Client: My target is a cyanobacterial antibiotic biosynthesis monooxygenase domain protein, and my binder is a nanobody.

Target sequence: MVNTKIRVLARVVAHPGKEEKLKALLLEIVEATRKEPGCITYELLQSPAIPTEFAFVAEWESEQAWRVHLDSAHIQQAFLEGEELFASPPDIRHYVLLA

Starting nanobody: EVQLVESGGGVVQPGGSLRLSCAASGFRFKFYAMYWYRQAAGIERELIASIYPSGATNYVDSVKGRFTISRDNSENTMYLQMNSLRAEDTGLYYCAKASKYIWGPSIIKNPDVDVWGQGTLVTVSS

Predicted structure:
């Protein structure tokens, strides 16, 4: 669906004690991602109750723009740099807005 | 060092079954999409099955319904259950590790592979 806007929810979890390093990496991702073609919004959240747990909430102009983002050099580099910081594989899901 | 070691190949009659294993080491296995490829004589390797960190799977049409890819992240092992084998399934089977992080299936048909196993031979003959 080339012209359908999508919403993306991603859950990213740090190893205990790696929260600050992971947060710094994720904030760099936000800065770079907001400059990408097709990025409408891109926000980073942290759970106040579970500080190791982070979430991205994003809106993209299209699924294609989002897939280009996932394959981009800065995202691939971030996964490499974050490999030791992630407690589990990032859970990344996309949706079409219904309401 | 990243290593992938396939096993489980052999000779089987048409209609038979085999289960292939791919033992992985040297990387965080659960973080990477993993693939099975096969290569018949005189033909380029072809991707036949994919499994992703999400648990999602994908297959080429020629093996859908007959082959099942699975993974055990606690044992760093991927499997290919092959049922209803046919003569055209004969070939060398390779496991492969994605070079990039891919959470689930993509429209990209030619994934970047950075590590290959040595292959395990499957022969389907009467």
């Amino acid at each position: 669906m080339v012209n359908t806007k999508i919403r993306v929810l991603a859950r990213v979890v740090a190893h205990p004690g790696k929260e600050e390093k992971l947060k710094a990496l994720l904030l760099e991702i936000v800065e770079a991602t907001r400059k990408e073609p097709g990025c409408i919004t891109y926000e980073l959240l942290q759970s106040p109750a579970i500080p190791t747990e982070f979430a991205f909430v994003a809106e993209w102009e299209s699924e294609q723009a989002w897939r280009v983002h996932l394959d981009s050099a800065h995202i691939q580099q971030a996964f490499l740099e974050g490999e030791e910081l992630f407690a589990s594989p990032p859970d990344i899901r996309h949706y079409v807005l219904l309401a | 060092e990243v290593q992938l070691v396939e096993s489980g190949g052999g000779v089987v009659q048409p209609g038979g079954s085999l289960r292939l294993s791919c033992a992985a080491s040297g990387f965080r296995f659960k973080f990477y999409a993993m693939y099975w490829y096969r290569q018949a004589a005189g033909i380029e390797r072809e991707l036949i099955a994919s499994i992703y960190p999400s648990g999602a799977t994908n297959y080429v049409d020629s093996v859908k319904g007959r082959f099942t890819i699975s993974r055990d992240n606690s044992e760093n092992t991927m499997y290919l259950q092959m049922n209803s084998l046919r003569a055209e399934d004969t070939g060398l089977y390779y496991c492969a590790k994605a070079s990039k992080y891919i959470w689930g299936p993509s429209i990209i048909k030619n994934p970047d592979v950075d590590v290959w196993g040595q292959g395990t031979l499957v022969t389907v003959s009467s």

Where is the site?

Consultant: It spans a helical surface, a neighboring loop and part of a strand. The structures and binding outcomes here are all computed, not measured. Numbering runs sequentially along each chain, with no antibody scheme.

Client: The binder's Pro53, in CDR2, grazes target Pro89, and Ile107, in CDR3, rests against target Arg67. Briefly: P53S with I107L, and binding?

Consultant: No predicted effect, so the starting design stays. Ser53 and Leu107 make the same contacts, suggesting that neither spot demands an exact shape.

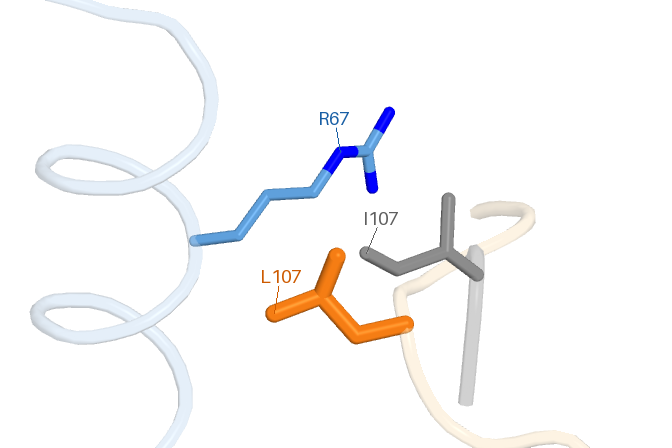
I107L beside target Arg67, with the old side chain gray, the new one orange and target residues blue. Throughout, dashed lines are the polar contacts of just the one model drawn; the text follows the consensus of the predictions, so the two can differ.

Client: Tyr32 in CDR1 touches and hydrogen-bonds to target Glu83, while Lys100 in CDR3 lies against target Gln76. Do Y32F and K100N do anything to binding at all?

Consultant: Not really, the pair is predicted to be neutral and is not kept. Asn100 still meets Gln76. Phe32, lacking the hydroxyl, loses Glu83, so that hydrogen bond looks dispensable.

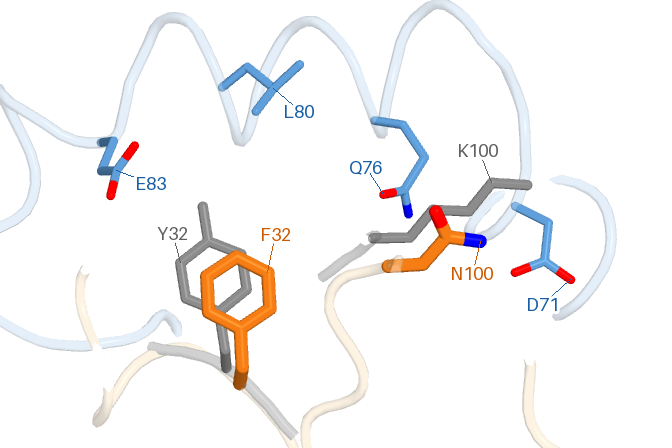
K100N and Y32F with target Asp71, Gln76, Leu80 and Glu83.

Client: Arg28 in CDR1 leans on target Glu83 and hydrogen-bonds to the backbone there and at Phe86. Ser106 in CDR3 brushes target Arg67. What happens with R28S and S106N?

Consultant: Predicted binding increases greatly, making this the best design so far. Ser28 hydrogen-bonds to Glu83, and Asn106 has no lasting contact. Binder Phe31 gains packing against Glu83, and binder Tyr101 against target Gln76 and Leu80, while binder Tyr32 and Trp103 lose packing against target Glu83 and Asp91, respectively. The loops may settle more favorably, but neither edit can take sole credit.

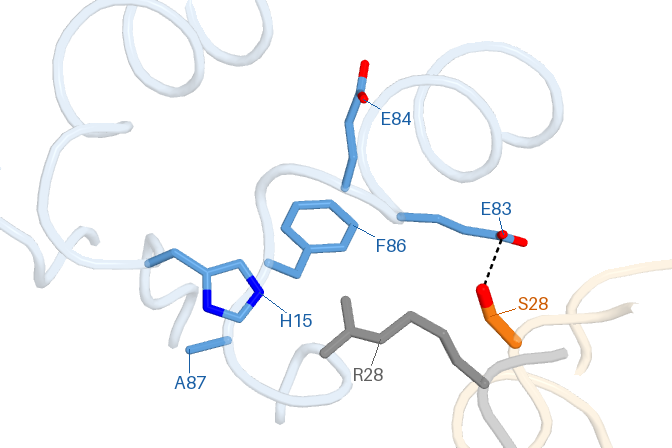
R28S with target His15, Glu83, Glu84, Phe86 and Ala87.

Client: Asn58 in CDR2 has no steady partner, and Trp103 in CDR3 sits on target Phe79, Pro90 and Ile92. Briefly: N58Q with W103F?

Consultant: They improve modelled binding, and both carry forward. Gln58 stays clear of the target, while Phe103 holds Phe79 and Ile92. The smaller ring may fit this hydrophobic patch more comfortably, though its effect is not isolated.

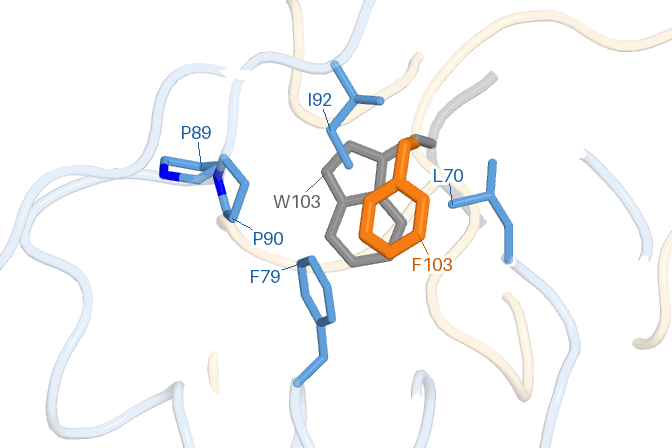
W103F among target Leu70, Phe79, Pro89, Pro90 and Ile92.

Client: Tyr101 in CDR3 nestles against target Gln76, Phe79, Leu80 and Glu83. It hydrogen-bonds to Glu83 and, through its backbone, to Gln76. Does Y101L do anything?

Consultant: Yes, it weakens predicted binding severely, so Tyr101 stays. The variant has no reliable placement on the target. Leucine is hydrophobic, but probably cannot replace a broad ring tipped with a hydrogen-bonding hydroxyl.

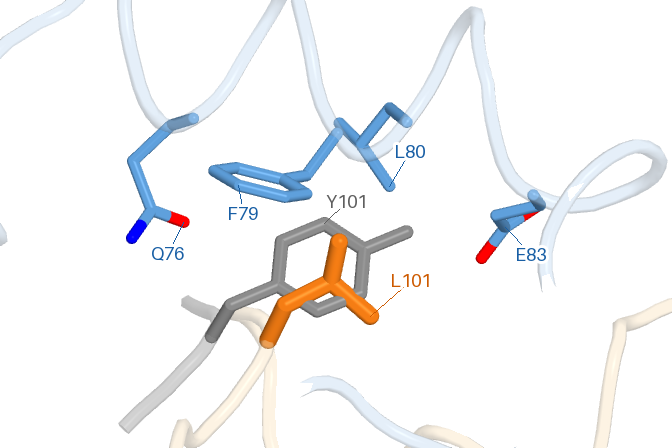
Y101L with target Gln76, Phe79, Leu80 and Glu83.

Client: Phe31 in CDR1 contacts target Glu83, Phe86 and Pro89. Suppose F31W goes in: what happens to binding?

Consultant: It is expected to decrease sharply, and the edit is dropped. Trp31 keeps those partners and adds target Ser88 and Pro90, but binder Lys30 and Tyr32 lose their hydrogen bonds to the target. The bulkier ring may displace its neighbors, so touching more need not mean fitting better.

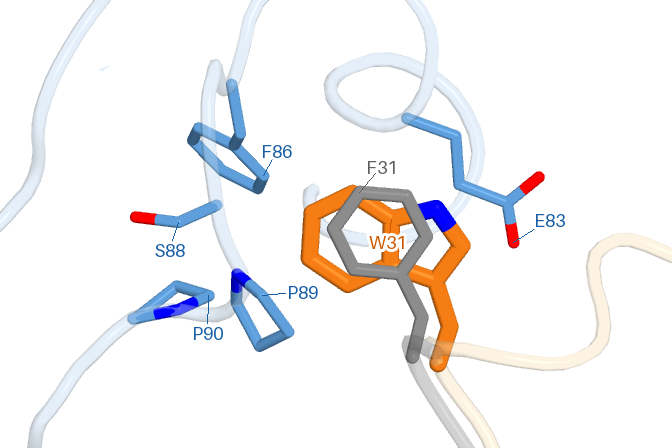
F31W against target Glu83, Phe86, Ser88, Pro89 and Pro90.

Client: Binder Lys100 meets target Gln76, and binder Phe103 meets target Phe79 and Ile92. Briefly: K100T with F103M?

Consultant: They badly impair computed binding, and neither is kept. No dependable pose emerges. Since position 100 accepts asparagine in an earlier variant, I suspect the trade of a rigid ring for flexible methionine, although threonine could contribute.

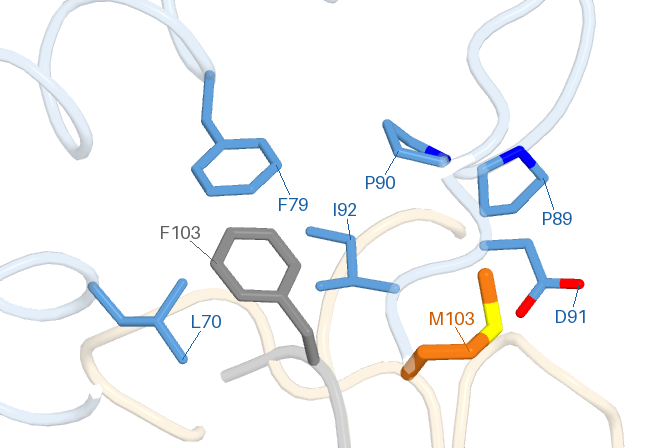
F103M with target Leu70, Phe79, Pro89, Pro90, Asp91 and Ile92.

Client: Lys30 in CDR1 hydrogen-bonds to the target's Ala87 backbone and lies along Pro89. With binder Phe103 still on target Phe79 and Ile92, do K30Y and F103L change anything?

Consultant: Yes, they greatly weaken predicted binding and are set aside. The placement is too uncertain to read contacts from. Losing lysine's hydrogen bond, the aromatic face at 103, or both could be responsible.

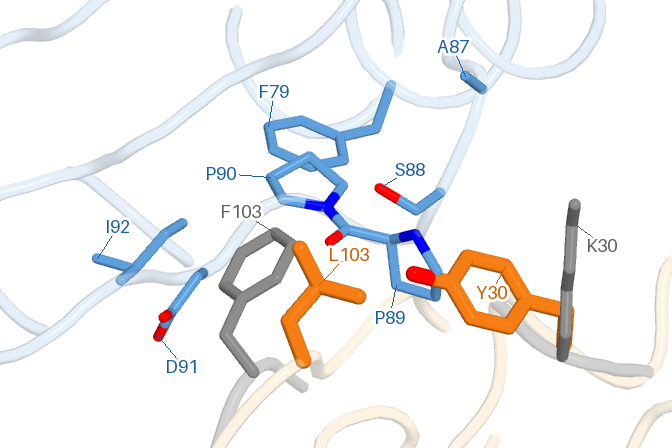
F103L and K30Y overlaid on the earlier design's pose, near target Phe79, Ala87, Pro89 and Ile92.

Client: Gly104 in CDR3 makes no consistent contact. What happens to binding with G104V?

Consultant: It increases in the prediction, giving a new best design so far. Val104 reaches target Trp66, Leu70 and Ile92, although binder Lys30 comes off target Pro89. Valine probably covers hydrophobic surface that glycine, with no side chain, leaves open.

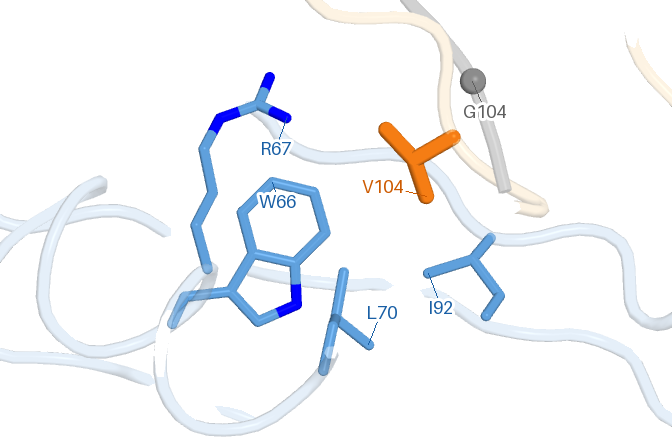
G104V with target Trp66, Arg67, Leu70 and Ile92.

Client: Binder Lys30 hydrogen-bonds to the target's Ala87 backbone, and binder Tyr32 to target Glu83. Briefly: K30E with Y32R?

Consultant: They heavily impair modelled binding and are not kept. The nanobody takes a different pose, with Arg32 forming a salt bridge to Glu83 and Glu30 lacking a stable partner. Glutamate cannot donate lysine's hydrogen bond to a backbone carbonyl, which may explain part of the loss.

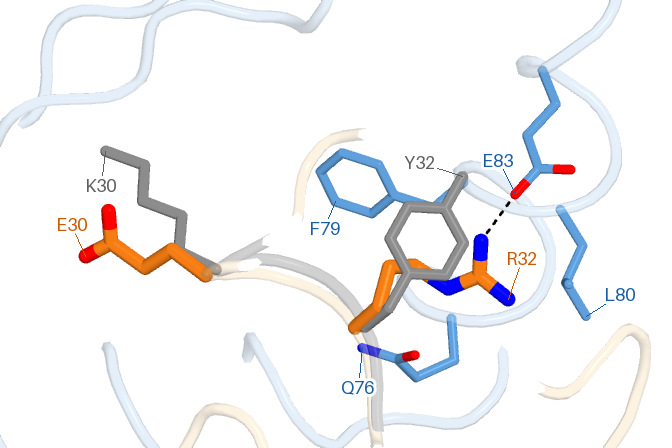
Y32R and K30E, with the old binder overlaid on the new pose, near target Gln76, Phe79, Leu80 and Glu83.

Client: Binder Phe103 now covers target Phe79, Pro89, Pro90 and Ile92, and binder Asn106 skims target Arg67. Do F103W and N106D do anything?

Consultant: Yes, they weaken predicted binding, so both are left out. Each new residue keeps the same partners, but binder Val104 loses target Leu70. Tryptophan may crowd its neighbor, consistent with the earlier gain alongside W103F, though aspartate's charge could also matter.

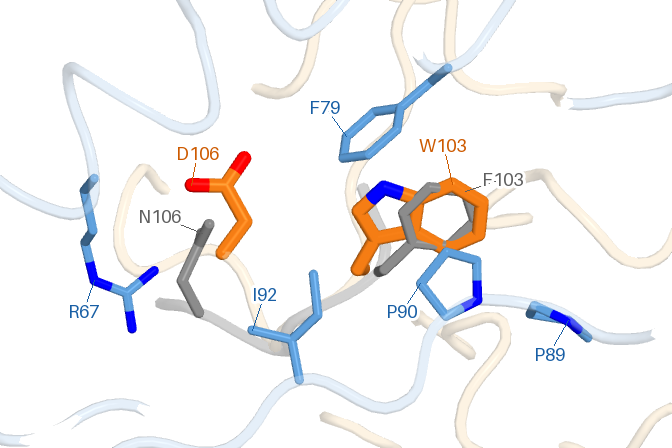
F103W and N106D with target Arg67, Phe79, Pro89, Pro90 and Ile92.

Client: Binder Tyr101 still bonds to target Gln76 and Glu83 and rests on Phe79 and Leu80. What happens if Y101R is introduced?

Consultant: Expected binding decreases steeply, and tyrosine remains. No trustworthy pose appears. Arginine could in principle pair with Glu83, but charge apparently cannot substitute for the ring's packing.

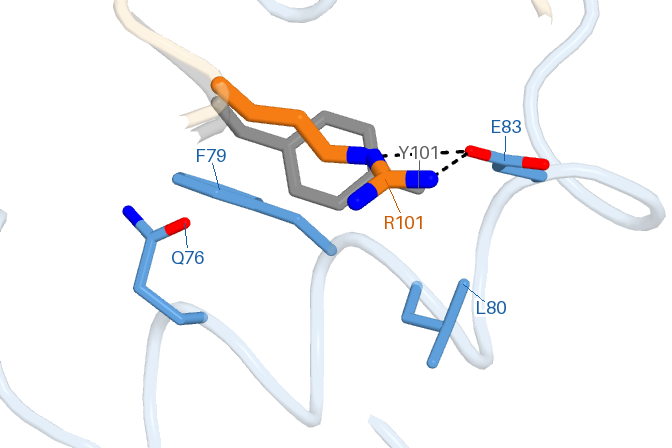
Y101R beside target Gln76, Phe79, Leu80 and Glu83.

Client: Binder Pro53 now presses against target Pro89, and Tyr101 has those same partners. Briefly: P53V with Y101S?

Consultant: They impair predicted binding severely and are discarded. The nanobody again finds no convincing position. The other replacements of Tyr101 suggest that losing its ring is enough, leaving valine's effect unknown.

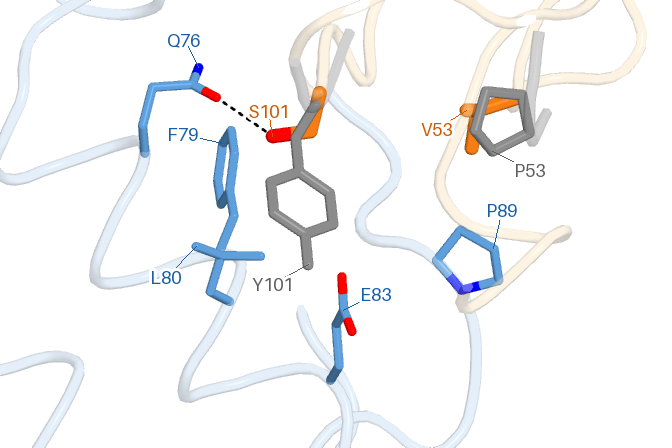
Y101S and P53V with target Gln76, Phe79, Leu80, Glu83 and Pro89.

Client: Binder Ser28 hydrogen-bonds to target Glu83. Does S28G do anything at all?

Consultant: Not really, it is neutral in the prediction, so serine stays. Gly28 only grazes Glu83, implying that this hydrogen bond adds little.

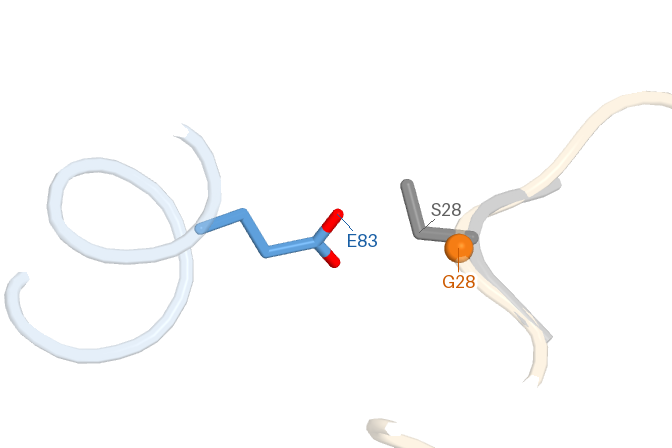
S28G beside target Glu83.

Client: Starting from that same Ser28 bond to target Glu83, what happens with S28R?

Consultant: Computed binding stays put, and serine is retained. Arg28 forms a salt bridge with Glu83 and lies against both it and target Glu84. Arginine thus seems acceptable here, and the contacts at 28 do not explain the large gain from R28S with S106N.

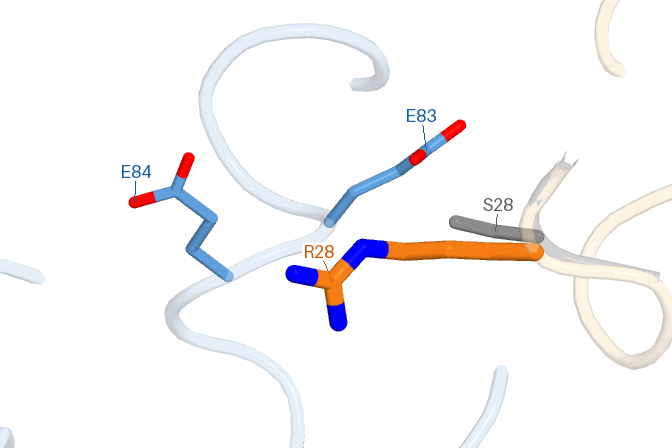
S28R with target Glu83 and Glu84.

Client: Binder Tyr32 hydrogen-bonds to target Glu83, and binder Asn106 lightly brushes target Arg67. Briefly: Y32R with N106T?

Consultant: No predicted effect, so the best design so far stands. Arg32 only skims Glu83, Thr106 skims Arg67, and binder Phe103 loses target Ile92. Tolerance of Arg32 here points toward K30E as the trouble in the earlier pair, without proving it.

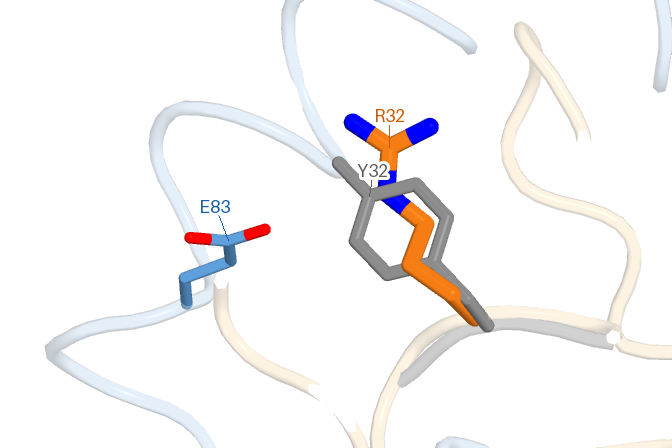
Y32R beside target Glu83.

Client: Which design is best overall?

Consultant: The one carrying R28S, N58Q, W103F, G104V and S106N. It is predicted to bind far better than the start, with a confidently modelled interface.

Its sequence: EVQLVESGGGVVQPGGSLRLSCAASGFSFKFYAMYWYRQAAGIERELIASIYPSGATQYVDSVKGRFTISRDNSENTMYLQMNSLRAEDTGLYYCAKASKYIFVPNIIKNPDVDVWGQGTLVTVSS

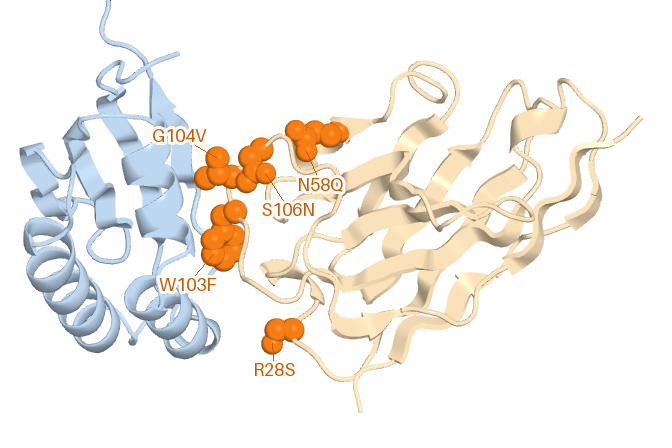
The whole final complex, with the target pale blue, the binder pale orange and side chains that differ from the start as orange spheres.

Client: So what does this target want from a binder?

Consultant: The predictions favor an aromatic and hydrophobic core in CDR3. That means tyrosine at 101, packing against target Phe79 and Leu80 while bonding to Glu83; phenylalanine at 103, over target Phe79, Pro89, Pro90 and Ile92; and valine at 104, against target Trp66, Leu70 and Ile92. In CDR1 they favor phenylalanine at 31 and probably lysine at 30, donating a hydrogen bond to the target's Ala87 backbone. Binder positions 28, 32 and 106 look more permissive.

They argue against leucine or arginine at 101 and tryptophan at 31. Less certainly, because those edits come in pairs, they also disfavor serine at 101, glutamate or tyrosine at 30, and a larger or nonaromatic side chain at 103.